Interviewer: What chemical problem does this site pose?

Designer: The target, a DUF3617 family protein from Burkholderiales, mixes exposed hydrophobic side chains with acidic patches, basic residues and open backbone groups. A binder has to cover the greasy parts while leaving the polar ones a partner or access to water. All structures and binding changes here come from a computational model, and none is measured.

Interviewer: The target sequence is: MKITPLAALAMGIVLSSGASSQDSTRTKLAERHPLVGTWRIDIPELKCFEEYEIRPDGTKSSVSGAERNESEFAISPAPGGTGVYKWTDKITKTNGKPDCSGATATRGHVAVSYVRLHSSGKKFFLCRSEDMKSCFAEVQKVK

The starting 65-residue minibinder is: PIVDPDDPDFRLRRIQRGDIVYYINTYKNDDGRLVRTVNRYRNRRAARRGFEFEEEEEEEEVELR

A model of the two together, with the target as the first chain:
Amino acid sequence: MKITPLAALAMGIVLSSGASSQDSTRTKLAERHPLVGTWRIDIPELKCFEEYEIRPDGTKSSVSGAERNESEFAISPAPGGTGVYKWTDKITKTNGKPDCSGATATRGHVAVSYVRLHSSGKKFFLCRSEDMKSCFAEVQKVK
Amino acid sequence: PIVDPDDPDFRLRRIQRGDIVYYINTYKNDDGRLVRTVNRYRNRRAARRGFEFEEEEEEEEVELR
């Protein structure tokens, strides 16, 4: 098997792959990754909702009540759990306005949660631990 | 053992009573019994964003009928 057109393709492929910045607090996702997209959490007790835009470049926007935040995330497989991922999220911008619960965010704050995508691909769960016994949000795909 | 949210017995509920929020996770335990874990927080934060849990007060496993 000879690979004759390698000079152009190999160098082009390598350069394309190597162009991306490596950030230890930031994970890039494939464009069609199941978590990429717009997601919603309904909070009917507060007559409120949250929405997230998760992007392939490792950034996320969030809306909660009057709160508007931007964050960067890192995601890694959690040990021992099939399909459970550790999500590390750092707030990079906030408008300082209250969320659905009246709380405000702090720029630079880093939080960790655990994510499990439902097999439907239409929702995921946010949990405090990888065992899925302490979940606090069911997040639904908007589209 | 890790709970499987694809199991149809898995359920998450949120209940708010004033300043206290309850997150109730229902699931099948290692013995095959339907149980739940109740996590109770005071001074809650919205479910959410890159998230810091404010505090966990109480975890309780209760067998369901």

What does Val3→Leu + Ala46→Gly + Phe51→Val do to this binder?

Designer: The variant is predicted to bind more weakly. Binder loop residue 3 trades its backbone hydrogen bond with target Asp131 for one with Arg116. Gly46, in the helix, loses alanine's backbone bond to target Ser101. In a later loop, Val51 reaches target Phe136 but gives up Tyr52 and Leu126. No single edit can be blamed.

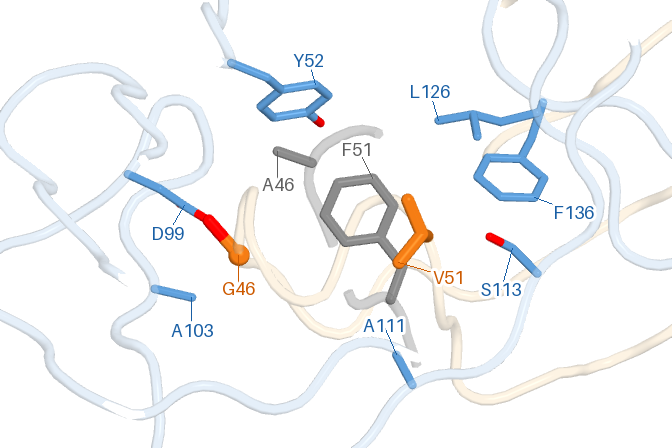
Phe51→Val and Ala46→Gly near target Tyr52, Ala103 and Phe136, with old side chains gray, new ones orange and target residues blue. These views use one predicted model apiece and draw its polar contacts as dashes; the discussion ignores those that don't recur across predictions.

Interviewer: And Tyr27→His + Arg48→Leu + Phe53→Met?

Designer: The predicted effect is strongly negative. Originally, the binder's strand residue Tyr27 rests against target Lys133, helical Arg48 grazes Glu50, and loop residue Phe53 lies against Arg128 and Phe136. The variant cannot be placed reliably, so its contacts offer no explanation.

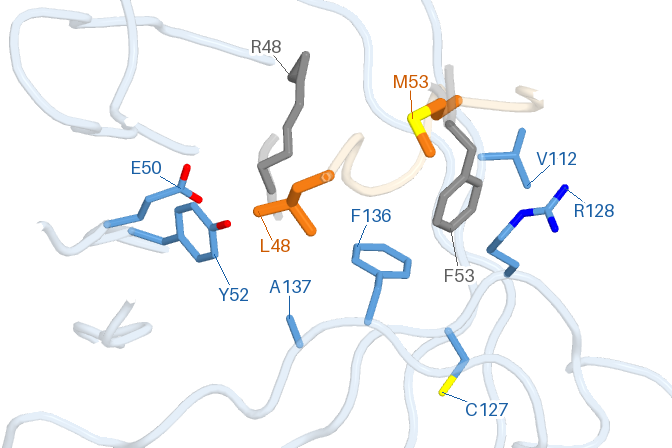
Arg48→Leu and Phe53→Met overlaid on the earlier pose, near target Glu50, Arg128 and Phe136.

Interviewer: What about Glu52→Leu?

Designer: Predicted binding is essentially unchanged. In this binder loop, glutamate only brushes target Ala111, while leucine finds Ile91. That hydrophobic contact brings no clear gain, so the starting design remains the running best.

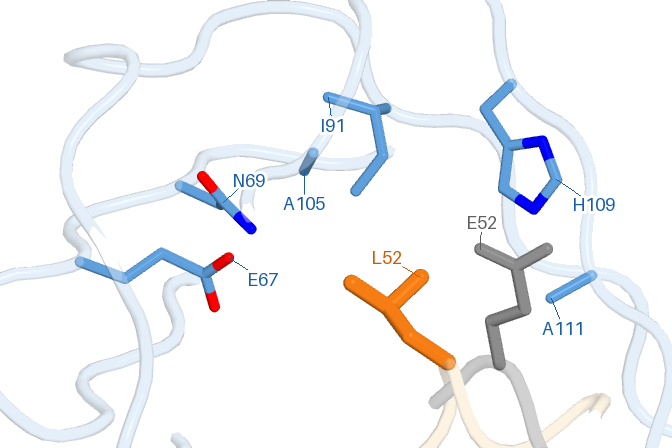
Glu52→Leu near target Ile91 and Ala111, with the old binder overlaid on the new pose.

Interviewer: How does Phe51→Asp fare?

Designer: It is predicted to bind more tightly and becomes the running best. The ring's contacts with target Tyr52, Leu126 and Phe136 vanish, and aspartate has no lasting partner. But the binder repositions, and its Arg44 gains a salt bridge to target Glu50 and a hydrogen bond to the Phe136 backbone. The benefit probably comes from that new seating.

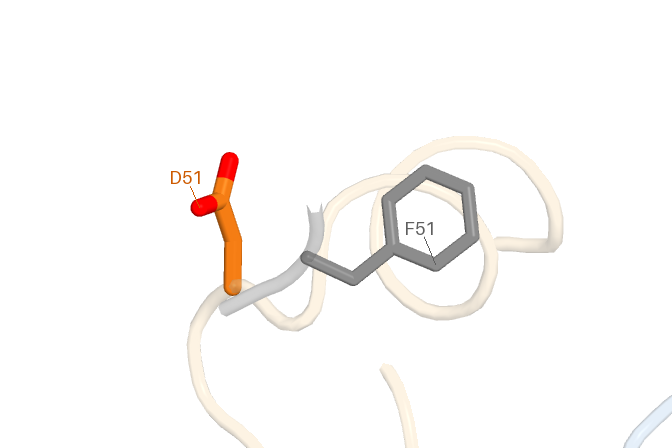
Phe51→Asp with the old binder overlaid on the new pose and no target residue close enough to draw.

Interviewer: What happens with Gly50→Asp?

Designer: It is computed to be highly unfavorable. The loop glycine hardly reaches target Arg128, and aspartate only skims that residue and a nearby strand. The binder moves, and its Arg44 loses both new interactions. Glycine may allow a backbone turn that aspartate resists.

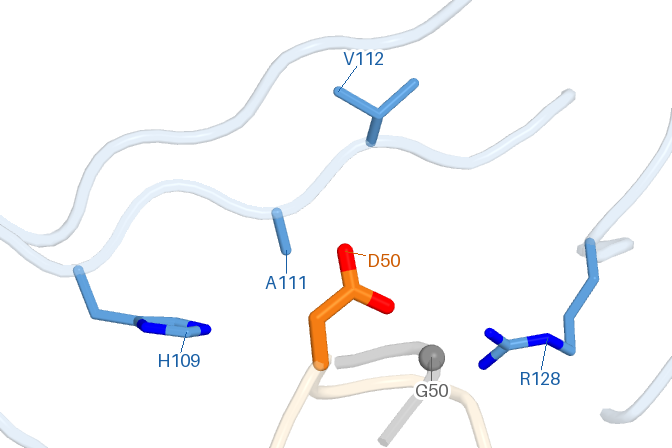
Gly50→Asp beside target His109, Ala111, Val112 and Arg128.

Interviewer: And Phe53→Pro?

Designer: The predicted effect is positive, and the edit is carried forward. Proline keeps this loop's contact with target Arg128. Binder Arg14 and Arg49 gain hydrogen bonds to target Asp42 and His109 respectively, though the helix loses backbone bonds to Arg128. Proline restricts the backbone, which may help organize the loop.

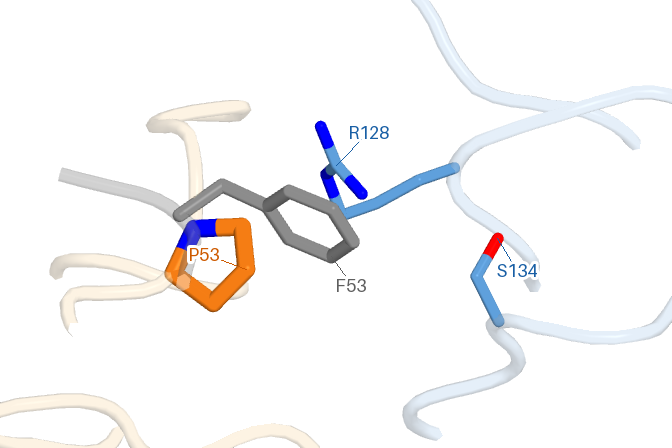
Phe53→Pro near target Arg128 and Ser134.

Interviewer: What does Arg49→Thr do?

Designer: This variant is predicted to bind more weakly. The binder's helical arginine leans on target His109 and bonds to it through the backbone, whereas threonine merely grazes Ala111. Threonine branches close to the backbone, which may disturb the helix's local geometry.

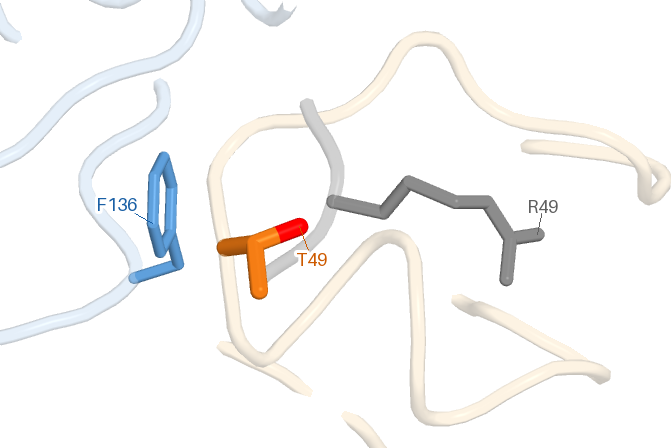
Arg49→Thr with target Phe136, the old binder overlaid on the new pose.

Interviewer: How about Thr37→Tyr + Arg44→Lys + Arg45→Leu?

Designer: The combination is computed to be unfavorable. On the binder's third strand, Tyr37 adds contact with target Lys133 and Ser134. In the helix, Lys44 and Leu45 settle against target Leu46, abandoning the arginines' salt bridges to Glu50, Glu67 and Asp99. Leaving those acids unpaired is a plausible cost, although the edits are not separated.

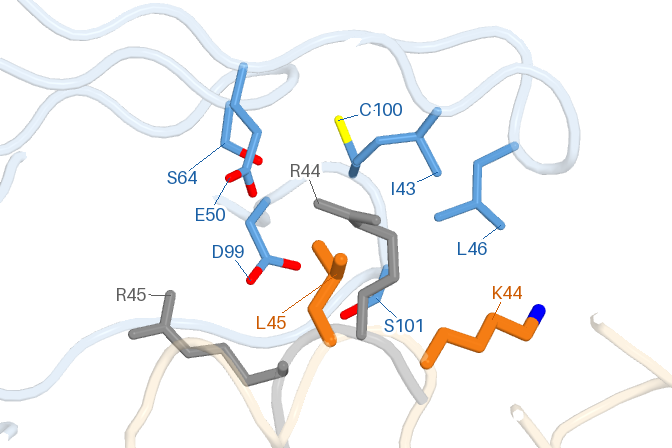
Arg45→Leu and Arg44→Lys near target Leu46, Glu50 and Asp99.

Interviewer: What about Gly50→Asp now that Pro53 is present?

Designer: It is predicted to bind much more weakly. Neither residue holds a persistent contact with the target, yet the binder shifts, losing hydrogen bonds from its Asp6 to target His118 and from its Arg14 to Asp42. This again suggests an effect on loop shape.

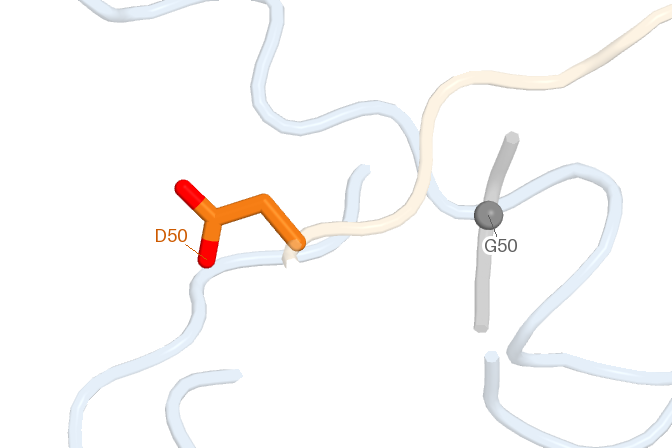
Gly50→Asp with the old binder overlaid on the new pose and no target residue within drawing range.

Interviewer: And Phe10→Met?

Designer: The predicted effect is sharply negative. The binder's loop phenylalanine sits against target Phe125, while the methionine variant has no trustworthy placement. A flexible chain may be a poor substitute for a flat, rigid ring here.

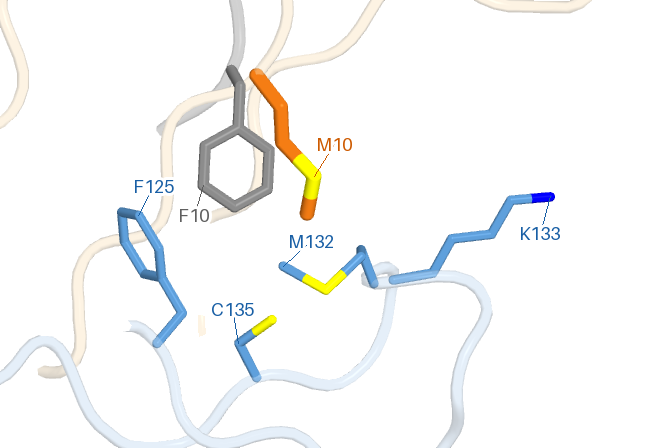
Phe10→Met overlaid on the earlier pose, near target Phe125 and Met132.

Interviewer: What comes of Arg14→His?

Designer: The computed effect is about neutral, so arginine stays. From the binder's first strand, it forms a salt bridge with target Glu45, touches Ile43 and bonds to the Asp42 backbone. Histidine keeps only Glu45, through contact and a hydrogen bond, which apparently suffices.

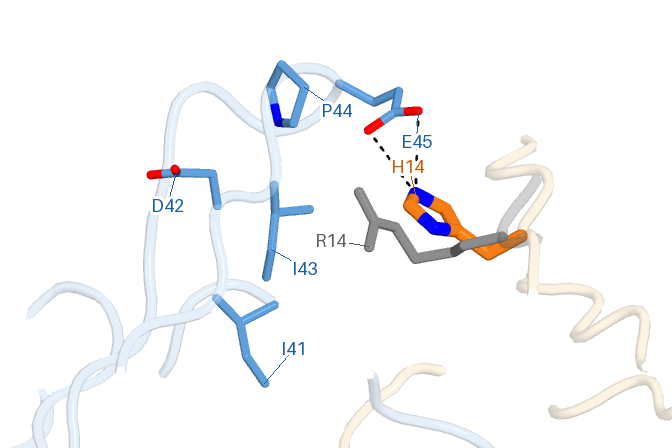
Arg14→His beside target Asp42, Ile43 and Glu45.

Interviewer: And Gln16→Thr?

Designer: Predicted binding hardly changes. Further along that strand, glutamine lies against target Glu45 and Leu46, while threonine hydrogen-bonds to Glu45. The exchange seems even, and it is not kept.

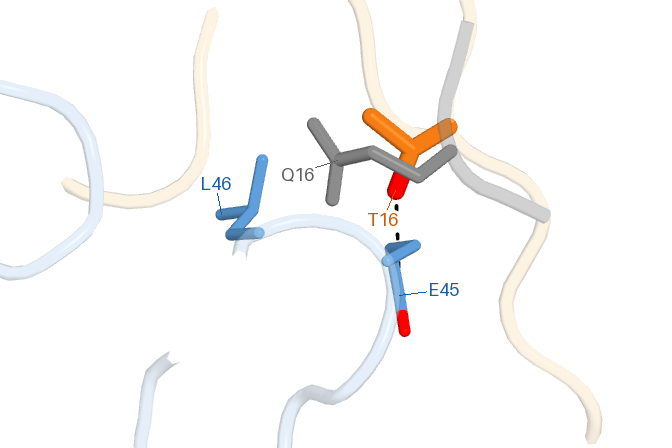
Gln16→Thr beside target Glu45 and Leu46.

Interviewer: What about Ile2→Pro?

Designer: It makes little predicted difference, and isoleucine stays. Both residues touch target Thr82 and Asp131 from the binder's opening loop, and proline adds Val84. Either nonpolar shape seems acceptable.

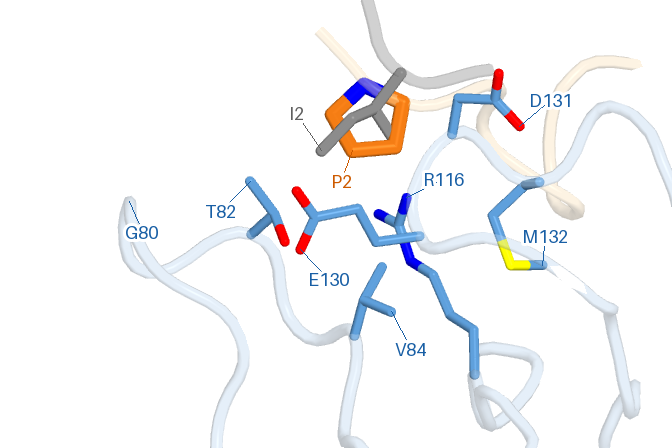
Ile2→Pro near target Thr82, Val84 and Asp131.

Interviewer: How does Gln16→Val + Thr37→Arg + Glu52→Pro fare?

Designer: The variant is predicted to bind more tightly and becomes the running best. Val16 retains target Glu45 and Leu46. Arg37 lies closer against target Lys133 than threonine does, despite their like charges. Pro52 gives up a faint contact with target Arg128. Binder Ala47 regains its backbone bond to Arg128, and binder Arg48 bonds to target Tyr52. Valine suits strands and proline stiffens loops, but no edit can take individual credit.

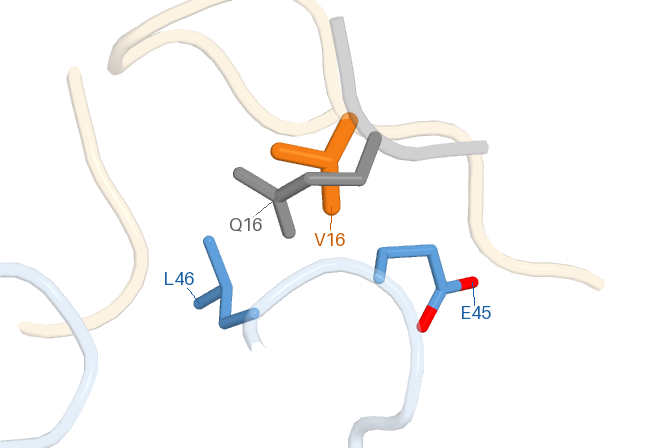
Gln16→Val beside target Glu45 and Leu46.

Interviewer: What does Ala47→Val do?

Designer: It is computed to be unfavorable. Both residues touch target Phe136 from the binder's helix, but valine loses the backbone bond to Arg128, and binder Arg44 loses its bond to the Phe136 backbone. The extra bulk may keep the helix from seating closely.

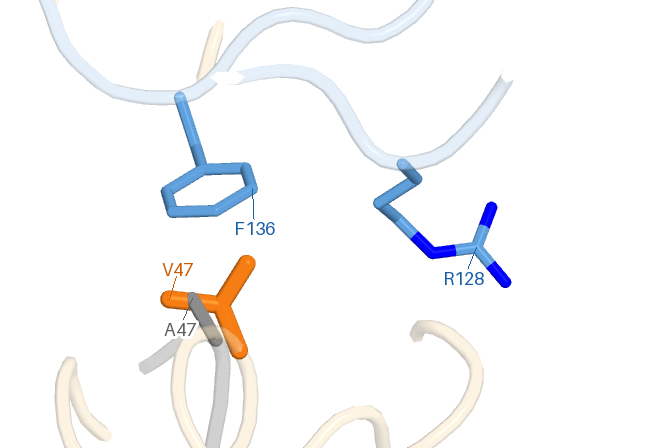
Ala47→Val near target Arg128 and Phe136.

Interviewer: And Arg49→Asn?

Designer: Predicted binding stays about level, so the running best stands. Asparagine preserves both the contact and the backbone bond with target His109. Set beside the threonine result, this suggests that the local fit matters more than the positive charge.

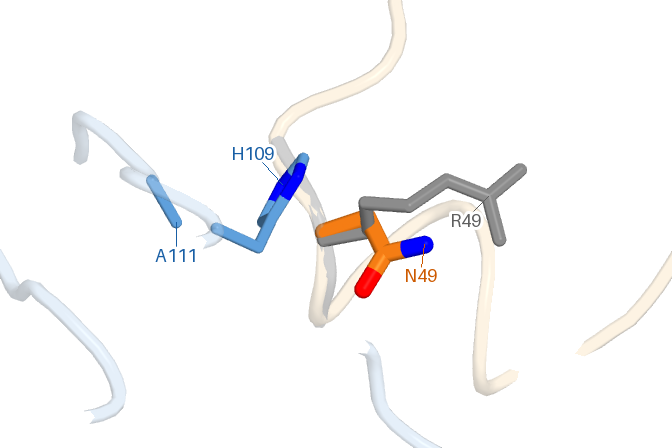
Arg49→Asn near target His109 and Ala111.

Interviewer: What happens with Pro5→His?

Designer: The predicted effect is large and negative. Proline nestles against target Arg116, Phe125 and Met132, whereas histidine only brushes His118 and Ser120. The binder moves, and its Val3 loses the backbone pairing with target Asp131. Proline probably both fills this patch and shapes the opening loop.

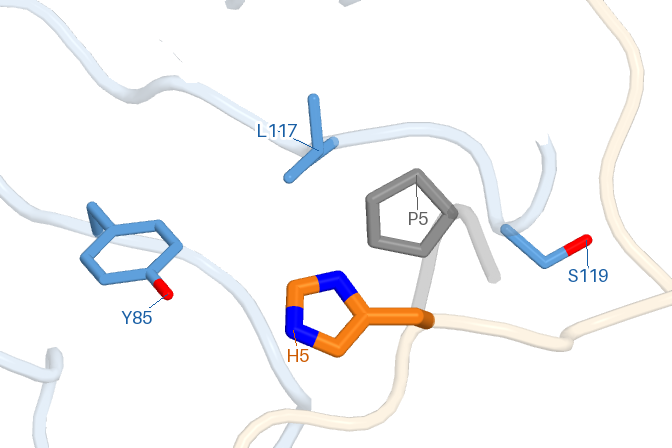
Pro5→His near target Tyr85, Leu117 and Ser119, with the old binder overlaid on the new pose.

Interviewer: How about Tyr41→Asp?

Designer: This variant is predicted to bind far more weakly. On the binder's third strand, a hydrogen bond to target Arg128 becomes a salt bridge, yet binder Ile2 and Val3 lose their hold on target Asp131. The charge pair evidently does not compensate, and the contacts leave that distant disruption unexplained.

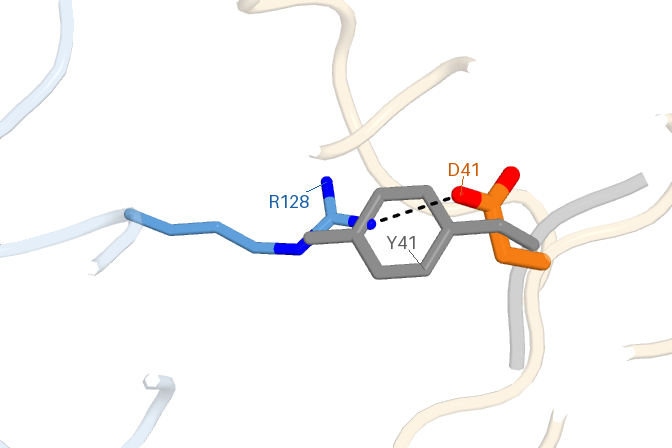
Tyr41→Asp with target Arg128.

Interviewer: And Tyr23→Leu?

Designer: It is computed to be strongly unfavorable. Leucine still touches target Phe136 from the binder's second strand, but the binder repositions. Its Arg44 loses target Glu50 and the Phe136 backbone, and its Arg14 loses Asp42. The aromatic ring may set a spacing that leucine cannot maintain.

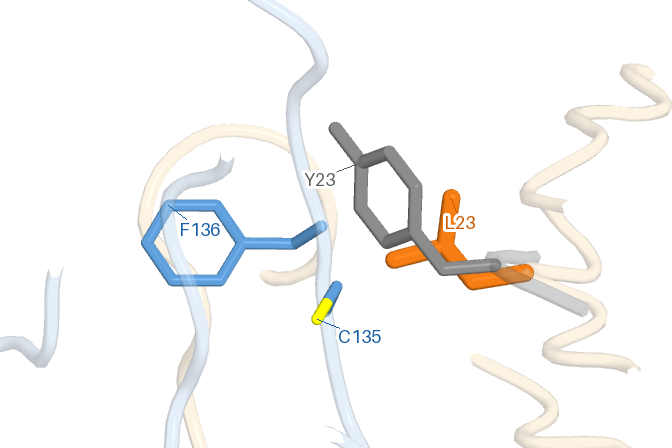
Tyr23→Leu near target Cys135 and Phe136.

Interviewer: Which design comes out best overall?

Designer: The one carrying Gln16→Val + Thr37→Arg + Phe51→Asp + Glu52→Pro + Phe53→Pro. It is predicted to bind far more tightly than the start, with a confidently modelled interface.

Its sequence is: PIVDPDDPDFRLRRIVRGDIVYYINTYKNDDGRLVRRVNRYRNRRAARRGDPPEEEEEEEEVELR

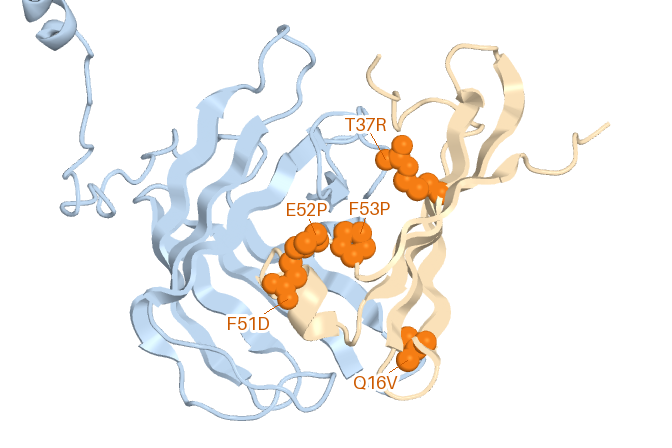
The final complex, with the target pale blue, the binder pale orange and side chains that differ from the start as orange spheres.

Interviewer: What does this target want from a binder?

Designer: The predictions favor rings at its hydrophobic patches: binder Pro5 and Phe10 against target Phe125, and binder Tyr23 against Phe136. They also favor tyrosine at binder position 41, facing target Arg128. Binder Val3 and Asn25 bond to the target backbone at Asp131 and Cys135.

The target's Glu50, Glu67 and Asp99 are met by binder arginines 44, 45 and 48, though none is tested alone. Binder position 47 does best small, position 49 accepts arginine or asparagine against target His109, and positions 2, 14 and 16 allow some variety. In the loop after the helix, the predictions favor Gly50, Asp51 and Pro53, apparently for how they seat the binder.

They argue against replacing those rings, putting aspartate at binder position 50, or placing valine at 47 or threonine at 49. A new salt bridge or hydrophobic contact seems worth little if it unsettles the rest of the interface.